# Mutating a nanobody against a Csx3 family protein

The target is a CRISPR-associated protein of the Csx3 family.

Target sequence: MKEDVLFELEEKEKYTILSFRMEKNLVPSALYNLSPPNVNTRKGLILNGRGPIWLYAFLVHFYHPTPFLAVYDPRVGAVVIASHVPEFRPGDVLDIYLGEG

Starting nanobody, numbered sequentially rather than by an antibody scheme: AVQLQASGGGFVQPGGSLRLSCAASGFTFGDGNMGWFRQAPGKEREFVSYINLALGLTYYADSVKGRFTISRDNSKNTVYLQMNSLRAEDTATYYCAKADRPQKLRRPENVDYWGQGTQVTVSS

Predicted complex (target, then binder):
């Protein structure tokens, strides 16, 4: 496969949604060449996708420079993981619905 | 001390409109969530709507979607609930509510501060 992880950006007025998916099982060596898309660093970022734990950890670290970073869980909402702005901190939840994935 | 002052209730005929206001004081406006719950006689308090103060994202109970609109005016430390197409089942005491953090504000146990109620009566 030419691309192991497929990314899609949806820029909203107040934040960006980065959706990702894999068409087959991902192995850790996929990280060697993973190049996630650039995002608008003036907006918070929500990660939305199904993937292994270490992919999520990689993406959270990669996008740390955003004002706030959240991970979407369909049972909960968008859970803030990291924040550089006082309006949000880890554990805060944006009550949005992006589907079940 | 956080204080929430709700107003704008009244008597209205079915299909009518009312606008509730909740003025807030004693805290930094712009953090957390503010919204509205309501309680009809003999029923539990139920979620109506809330807004995230930082981003302005709005959330509604299914029973009021399309009829009610929540909004905010950060310069006046106030949230509003515009209630259109009112029905008899909207008759209740409406309570302004605030949570200090952006958590879901859909159940009474998520509320950190309550305002006094304002009565809305919809009857022909």
């Amino acid at each position: 496969m030419k691309e192991d992880v497929l990314f899609e950006l949806e820029e909203k007025e107040k934040y960006t949604i980065l959706s990702f998916r894999m068409e087959k099982n991902l192995v850790p060596s996929a990280l060697y060449n993973l190049s996630p898309p650039n995002v608008n660093t003036r907006k918070g970022l929500i990660l939305n996708g199904r993937g292994p734990i270490w992919l999520y950890a990689f993406l959270v670290h990669f996008y740390h420079p955003t004002p706030f970073l959240a991970v979407y869980d369909p049972r909960v909402g968008a859970v803030v993981i990291a924040s550089h702005v006082p309006e949000f901190r880890p554990g805060d939840v944006l009550d949005i619905y992006l589907g079940e994935g | 001390a956080v204080q929430l002052q709700a107003s704008g209730g009244g008597f209205v005929q079915p299909g009518g409109s009312l606008r509730l206001s909740c003025a807030a004081s004693g805290f930094t406006f712009g953090d957390g969530n503010m919204g509205w719950f309501r309680q009809a006689p003999g029923k539990e308090r139920e979620f109506v709507s809330y807004i995230n103060l930082a981003l302005g994202l709005t959330y509604y109970a299914d029973s009021v979607k399309g009829r009610f609109t929540i909004s905010r005016d950060n310069s006046k430390n106030t949230v509003y609930l515009q209630m259109n197409s009112l029905r008899a089942e909207d008759t209740a005491t409406y309570y302004c509510a605030k949570a200090d953090r952006p958590q879901k504000l859909r159940r009474p146990e998520n509320v950190d501060y309550w305002g006094q109620g304002t009565q809305v009566t919809v009857s022909s």

All structures and binding outcomes here are computed predictions, not measurements.

## Trial 1: D31I

Binder D31, in CDR1, only grazes target E87. Would the D31I variant be expected to bind less well than the starting design?

Prediction: No, it would bind better. I31 rests against target E87, probably replacing repulsion between two acids with useful contact. D31I enters the parent sequence, on which the next mutations are made.

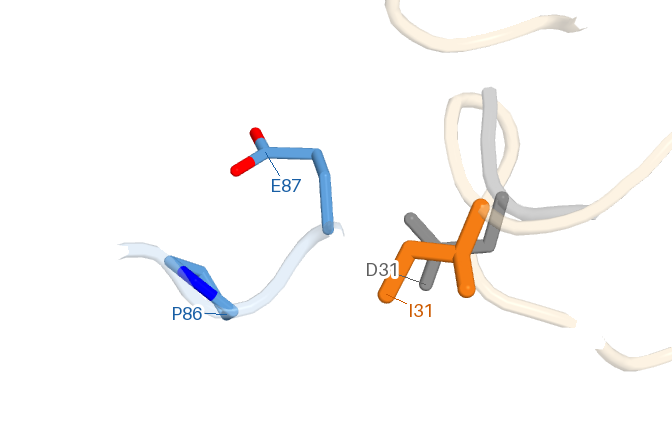
D31I beside target P86 and E87, with the old side chain gray, the new one orange and target residues blue. In every panel, a dashed line is a polar contact in that particular model; only those that persist from model to model count as bonds in the text.

## Trial 2: G30H and R101S

Binder G30, in CDR1, brushes target E87. Binder R101, in CDR3, forms a salt bridge with target D92 and lies against target R89 despite their like charges. Do G30H and R101S improve predicted affinity?

Prediction: No, affinity drops sharply. No reliable bound structure emerges. The missing salt bridge is a plausible cause, though this trial cannot separate the mutations.

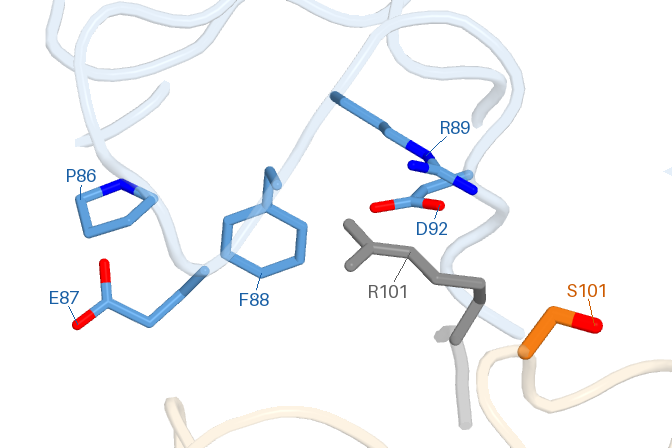
R101S overlaid on the parent pose, near target R89 and D92.

## Trial 3: R101W and R106H

In the binder's CDR3, R101 pairs with target D92 and R106 with target D95. Do R101W and R106H sacrifice modelled binding strength?

Prediction: Yes, much of it is sacrificed. The binder's placement becomes uncertain. Tryptophan is uncharged and histidine mostly so, which probably leaves both salt bridges unmade.

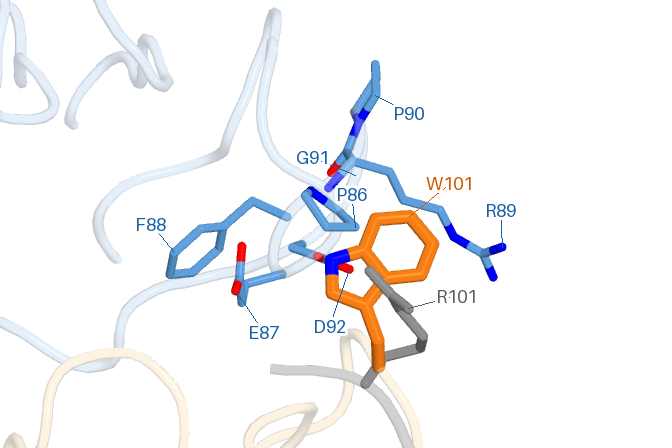
R101W overlaid on the parent pose, along target P86 to D92.

## Trial 4: P102N

Binder P102, in CDR3, sits against target F88 and D92 and shares a backbone hydrogen bond with target V93. Would P102N be expected to bind less well than the parent sequence?

Prediction: Yes, far less well. N102 keeps those contacts and adds hydrogen bonds to target D92 and the backbone of target E87, so contacts do not explain the loss. Proline's rigidity may help shape the loop.

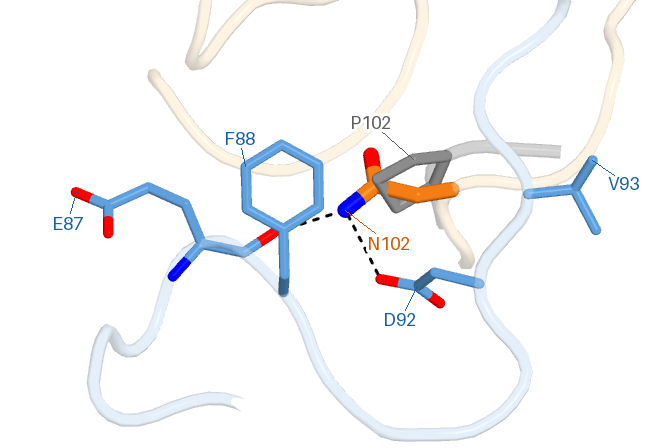
P102N with target E87, F88, D92 and V93.

## Trial 5: L57V and Q103Y

Binder L57, in CDR2, touches target Y15, while Q103, in CDR3, hydrogen bonds to the backbone of target G91. Can you tell whether L57V with Q103Y improves predicted affinity?

Prediction: No, affinity falls steeply. The complex cannot be modelled with confidence. Valine may be too short, tyrosine too bulky, or both.

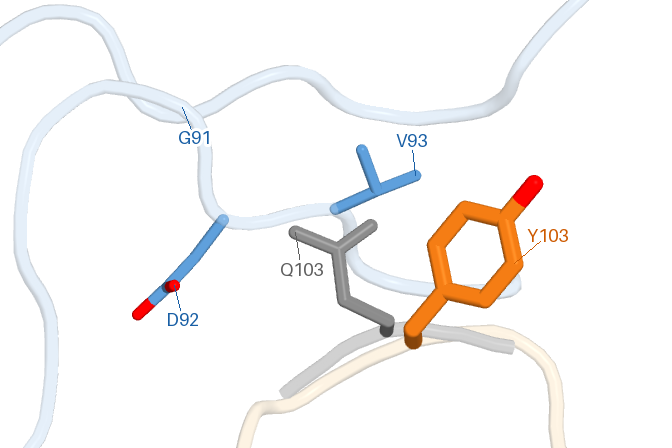
Q103Y with target G91, D92 and V93.

## Trial 6: Q103T

Binder Q103 reaches the backbone of target G91 with a long polar side chain. Does the shorter Q103T sacrifice modelled binding strength?

Prediction: Yes, strength is sacrificed. T103 bonds to the backbone of target V93 instead, and binder P102 loses its own bond there. Binder R72 also nears the like charge of target K14. These costs may outweigh new contacts with target D95 and I96.

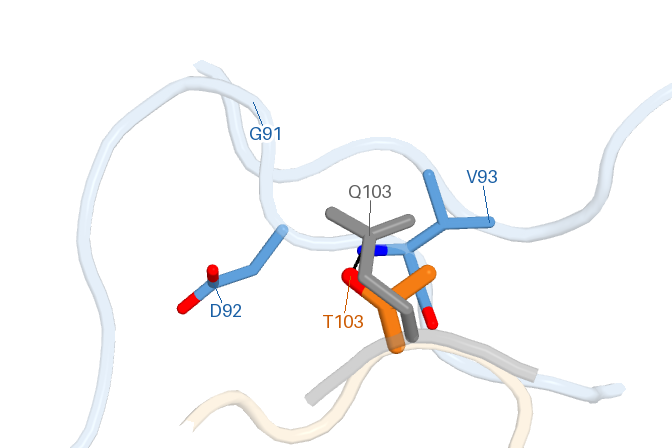
Q103T with target G91, D92 and V93.

## Trial 7: K104R and R106Y

Binder K104 and R106, in CDR3, both form salt bridges with target D95, and K104 also hydrogen bonds to the backbone of target V76. Would K104R with R106Y be expected to bind less well?

Prediction: Yes, much less well. No dependable binding arrangement appears. Tyrosine removes a positive charge and arginine may fit poorly in lysine's place, so either could be responsible.

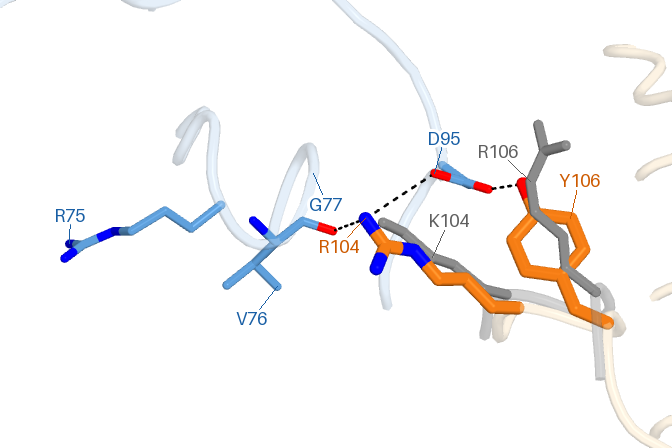
K104R and R106Y with target R75, V76, G77 and D95.

## Trial 8: Y59K

Binder Y59, in CDR2, leans on target D95. Does Y59K improve predicted affinity?

Prediction: No, affinity is about steady. K59 still touches target D95 and hydrogen bonds to its backbone, but makes no salt bridge. The aromatic ring seems dispensable, though the parent sequence keeps Y59.

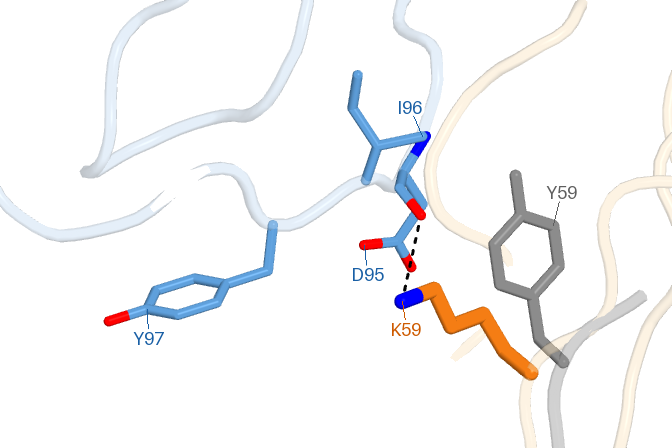
Y59K with target D95, I96 and Y97.

## Trial 9: G30R

Binder G30 has no side chain and hardly reaches target E87. Does G30R sacrifice modelled binding strength?

Prediction: No, strength improves. R30 lies along target E87 and forms a salt bridge with it, so length and positive charge probably both help. G30R joins D31I in the parent sequence.

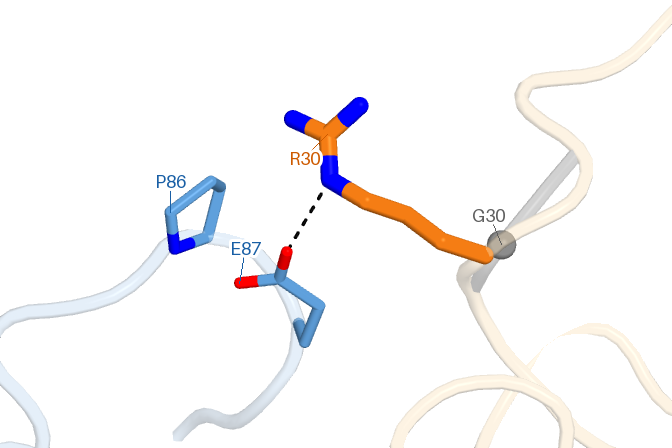
G30R with target P86 and E87.

## Trial 10: Y50F

Binder Y50, in CDR2, presses against target D95 and hydrogen bonds to it. Would Y50F be expected to bind less well than the parent sequence?

Prediction: Yes, far less well. The variant has no convincing placement. Phenylalanine lacks only the hydroxyl, which suggests that this hydrogen bond matters greatly.

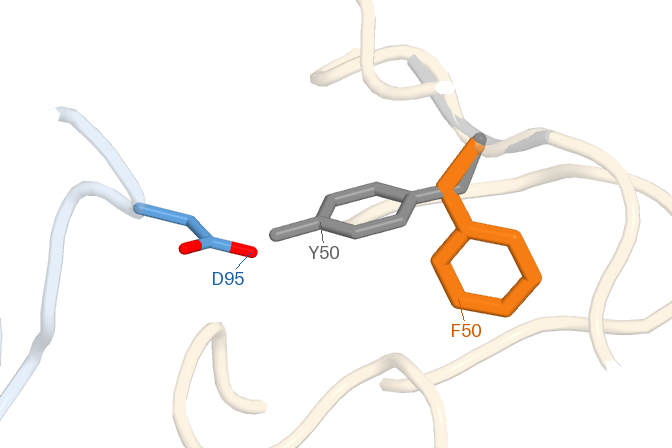
Y50F overlaid on the parent pose, beside target D95.

## Trial 11: P102M

Binder P102 meets target F88 and D92 and bonds to the backbone of target V93. Would you say P102M improves predicted affinity?

Prediction: No, affinity drops. M102 extends its packing to target V93 and L94, but the backbone hydrogen bond disappears. As with asparagine, added contact may not repay the loss of proline's constraint.

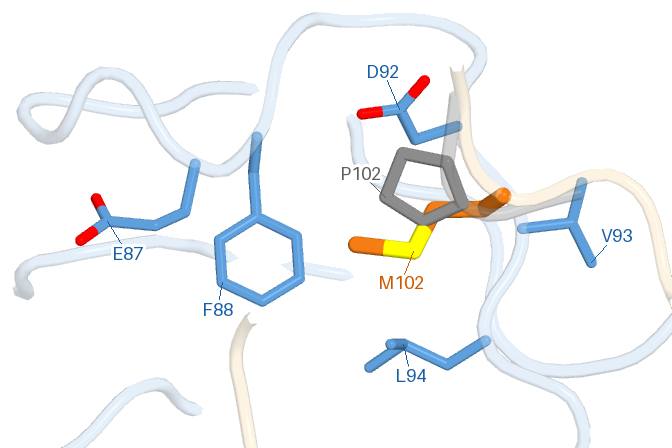
P102M with target F88, D92, V93 and L94.

## Trial 12: L55Q

Binder L55, in CDR2, nestles among target K14, F68, F88 and L94. Does L55Q sacrifice modelled binding strength?

Prediction: Yes, a great deal. No trustworthy complex results. This largely hydrophobic patch probably offers a polar amide little in return for shedding its water.

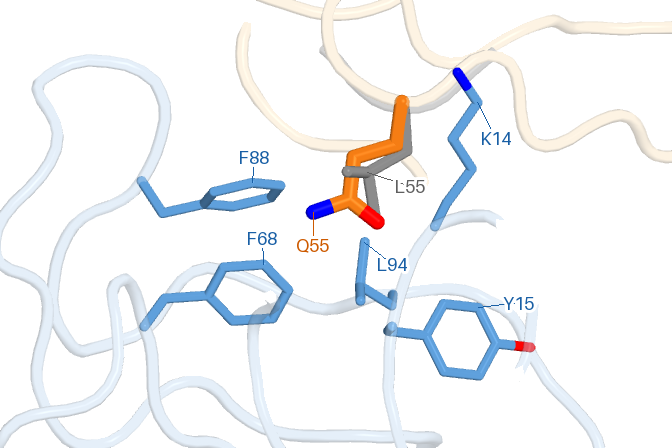
L55Q overlaid on the parent pose, among target K14, Y15, F68, F88 and L94.

## Trial 13: L57E and P102R

Binder L57 contacts target Y15, and binder P102 engages target F88, D92 and V93. Would L57E with P102R be expected to bind less well?

Prediction: Yes, much less well. E57 stays against target Y15 and adds a hydrogen bond to it, while R102 loses proline's contacts and approaches the positive target R89. P102R looks the likelier cause, but neither mutation is tested alone.

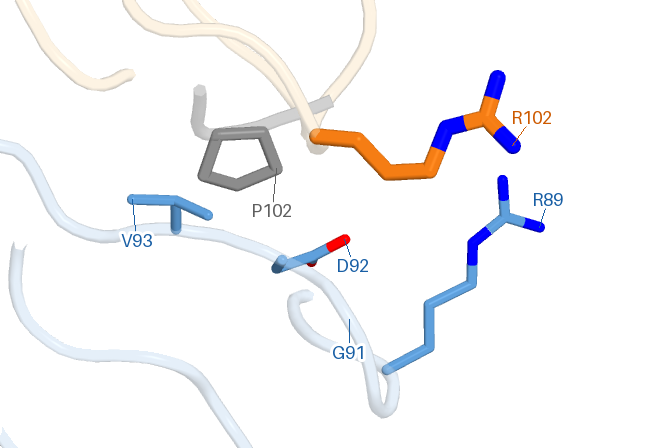
P102R near target R89, G91, D92 and V93, with the parent overlaid on the variant's pose.

## Trial 14: Y50K

Binder Y50 offers target D95 a ring and a hydrogen bond. Does Y50K improve predicted affinity?

Prediction: No, affinity drops heavily. The bound arrangement is unresolved. Lysine could pair with an aspartate in principle, but together with Y50F, this suggests a need for a precisely held hydroxyl.

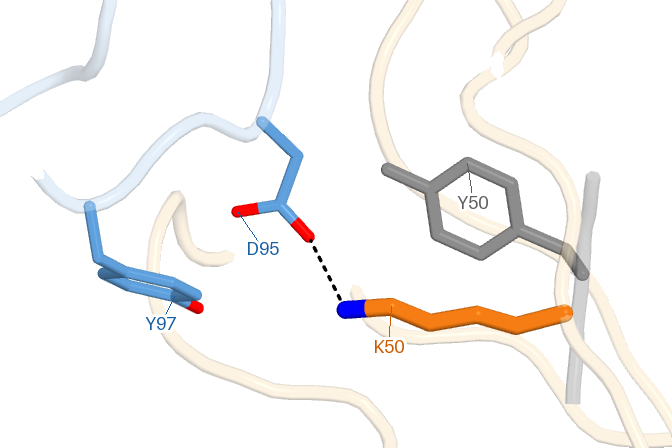
Y50K with target D95 and Y97.

## Trial 15: R101K

Binder R101 lies against target R89 and pairs with target D92. Does R101K, which keeps the charge, sacrifice modelled binding strength?

Prediction: Yes, the loss is large. The binder cannot be placed reliably. Charge alone seems insufficient, perhaps because arginine's flat guanidinium group can rest against another arginine while bonding to a carboxylate.

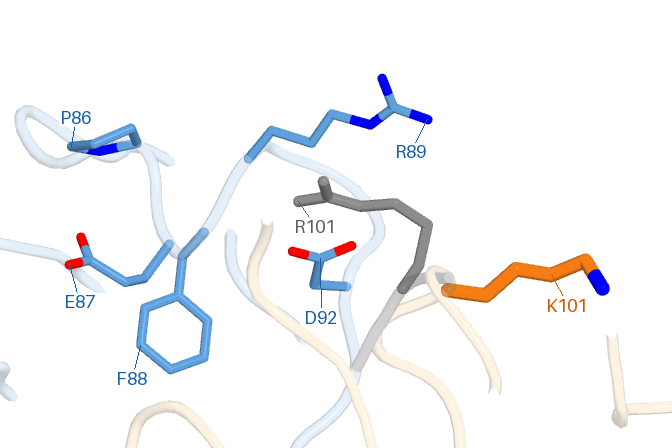
R101K overlaid on the parent pose, near target F88, R89 and D92.

## Trial 16: R101H

R101H puts a small ring where the binder's arginine meets target R89 and D92. Would this variant be expected to bind less well?

Prediction: Yes, far less well. Again no credible complex emerges. Histidine is flat, but probably lacks the reach and charge for the salt bridge.

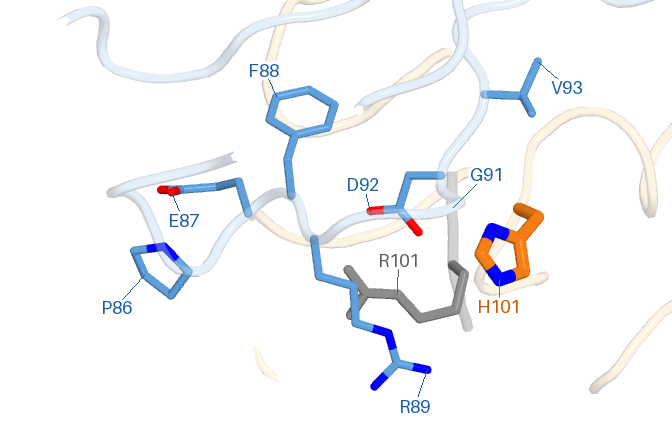
R101H overlaid on the parent pose, near target R89, G91, D92 and V93.

## Trial 17: R101A

R101A trims the binder side chain that touches target R89 and D92 to a methyl group. Does it improve predicted affinity?

Prediction: No, affinity falls sharply. The binding geometry is uncertain. Any relief from repulsion by target R89 seems small beside the packing and salt bridge given up.

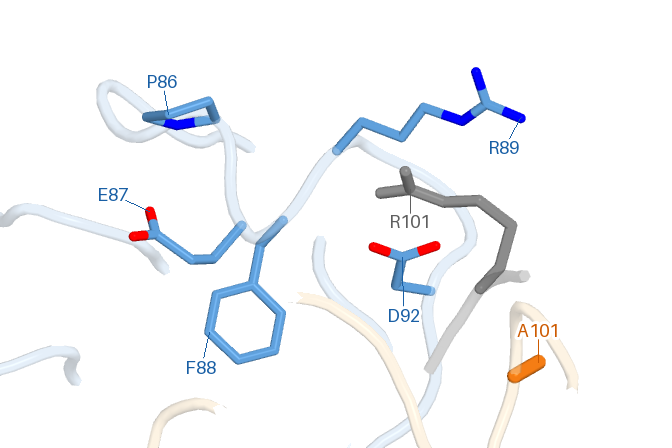
R101A overlaid on the parent pose, near target F88, R89 and D92.

## Trial 18: A99K and Q103N

In the binder's CDR3, A99 makes no lasting target contact, and Q103 bonds to the backbone of target G91. Do A99K and Q103N sacrifice modelled binding strength?

Prediction: No, strength improves. N103 fits against target D92 and V93 and hydrogen bonds to the latter's backbone, while K99 finds no steady partner. Binder L57 gains contact with target I96, binder Y59 bonds to the backbone of target D95, and target L94 passes from binder L55 to P102. Binder P102 and K104 lose their bonds to the target backbone.

Q103T reaches the same backbone yet fares worse, so that bond alone cannot explain the gain. Asparagine's packing or an indirect effect of lysine may help, but neither is isolated. Both mutations enter the parent sequence.

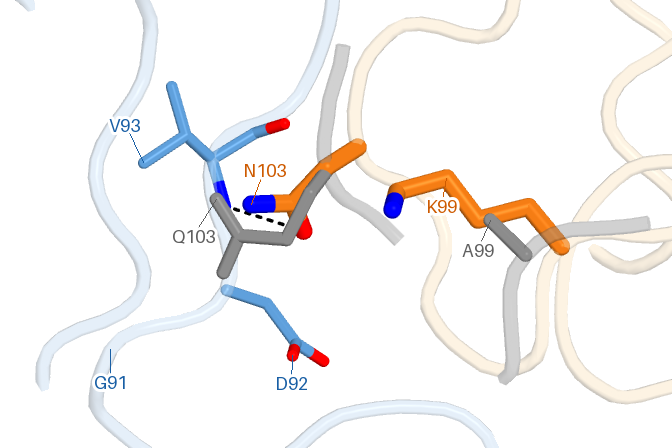
Q103N and A99K with target G91, D92 and V93.

## Trial 19: R101S

In the updated parent sequence, R101 still touches target R89 and pairs with target D92. Would R101S alone be expected to bind less well?

Prediction: Yes, far less well. S101 only skims target D92, and binder R72 approaches the like charge of target K14. The lost salt bridge and packing are the likely cause.

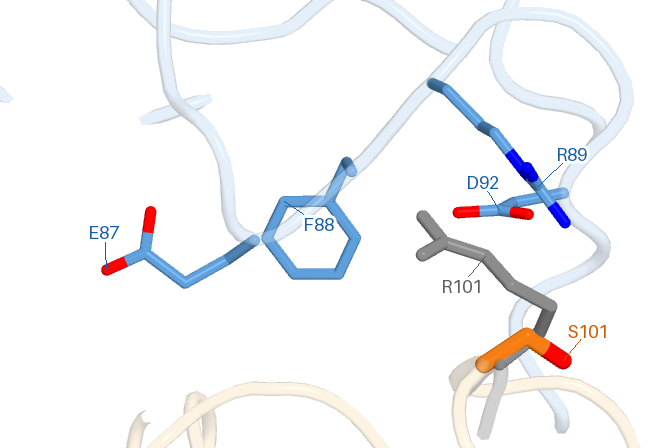
R101S with target E87, F88, R89 and D92.

## What does this target want from a binder?

The best design, from trial 18, carries G30R, D31I, A99K and Q103N and is predicted to bind far better than the start.

Final sequence: AVQLQASGGGFVQPGGSLRLSCAASGFTFRIGNMGWFRQAPGKEREFVSYINLALGLTYYADSVKGRFTISRDNSKNTVYLQMNSLRAEDTATYYCAKKDRPNKLRRPENVDYWGQGTQVTVSS

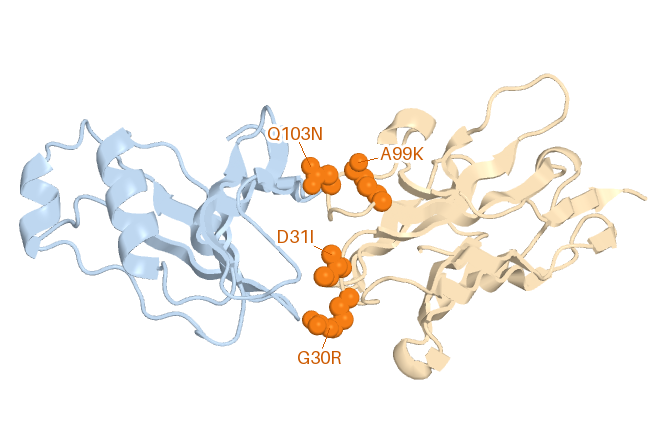
The whole final complex, with the target pale blue, the binder pale orange and side chains that differ from the start as orange spheres.

The predictions favor well-shaped partners for the target's acids: binder R30 for target E87, binder R101 for target D92, and the hydroxyl of binder Y50 for target D95. Binder K104 and R106 also meet target D95 and seem worth keeping, although they are changed only in double mutants. At binder position 31, isoleucine is preferred to an acid.

They also favor a hydrophobic leucine at binder position 55, against target F68 and F88, and proline at binder position 102. Binder N103 is favored in company with K99, while binder position 59 accepts tyrosine or lysine.

The computed outcomes argue against making binder L55 polar or replacing binder Y50, R101 or P102. Even the conservative Y50F and R101K carry large predicted costs, and extra contacts do not by themselves make a better design.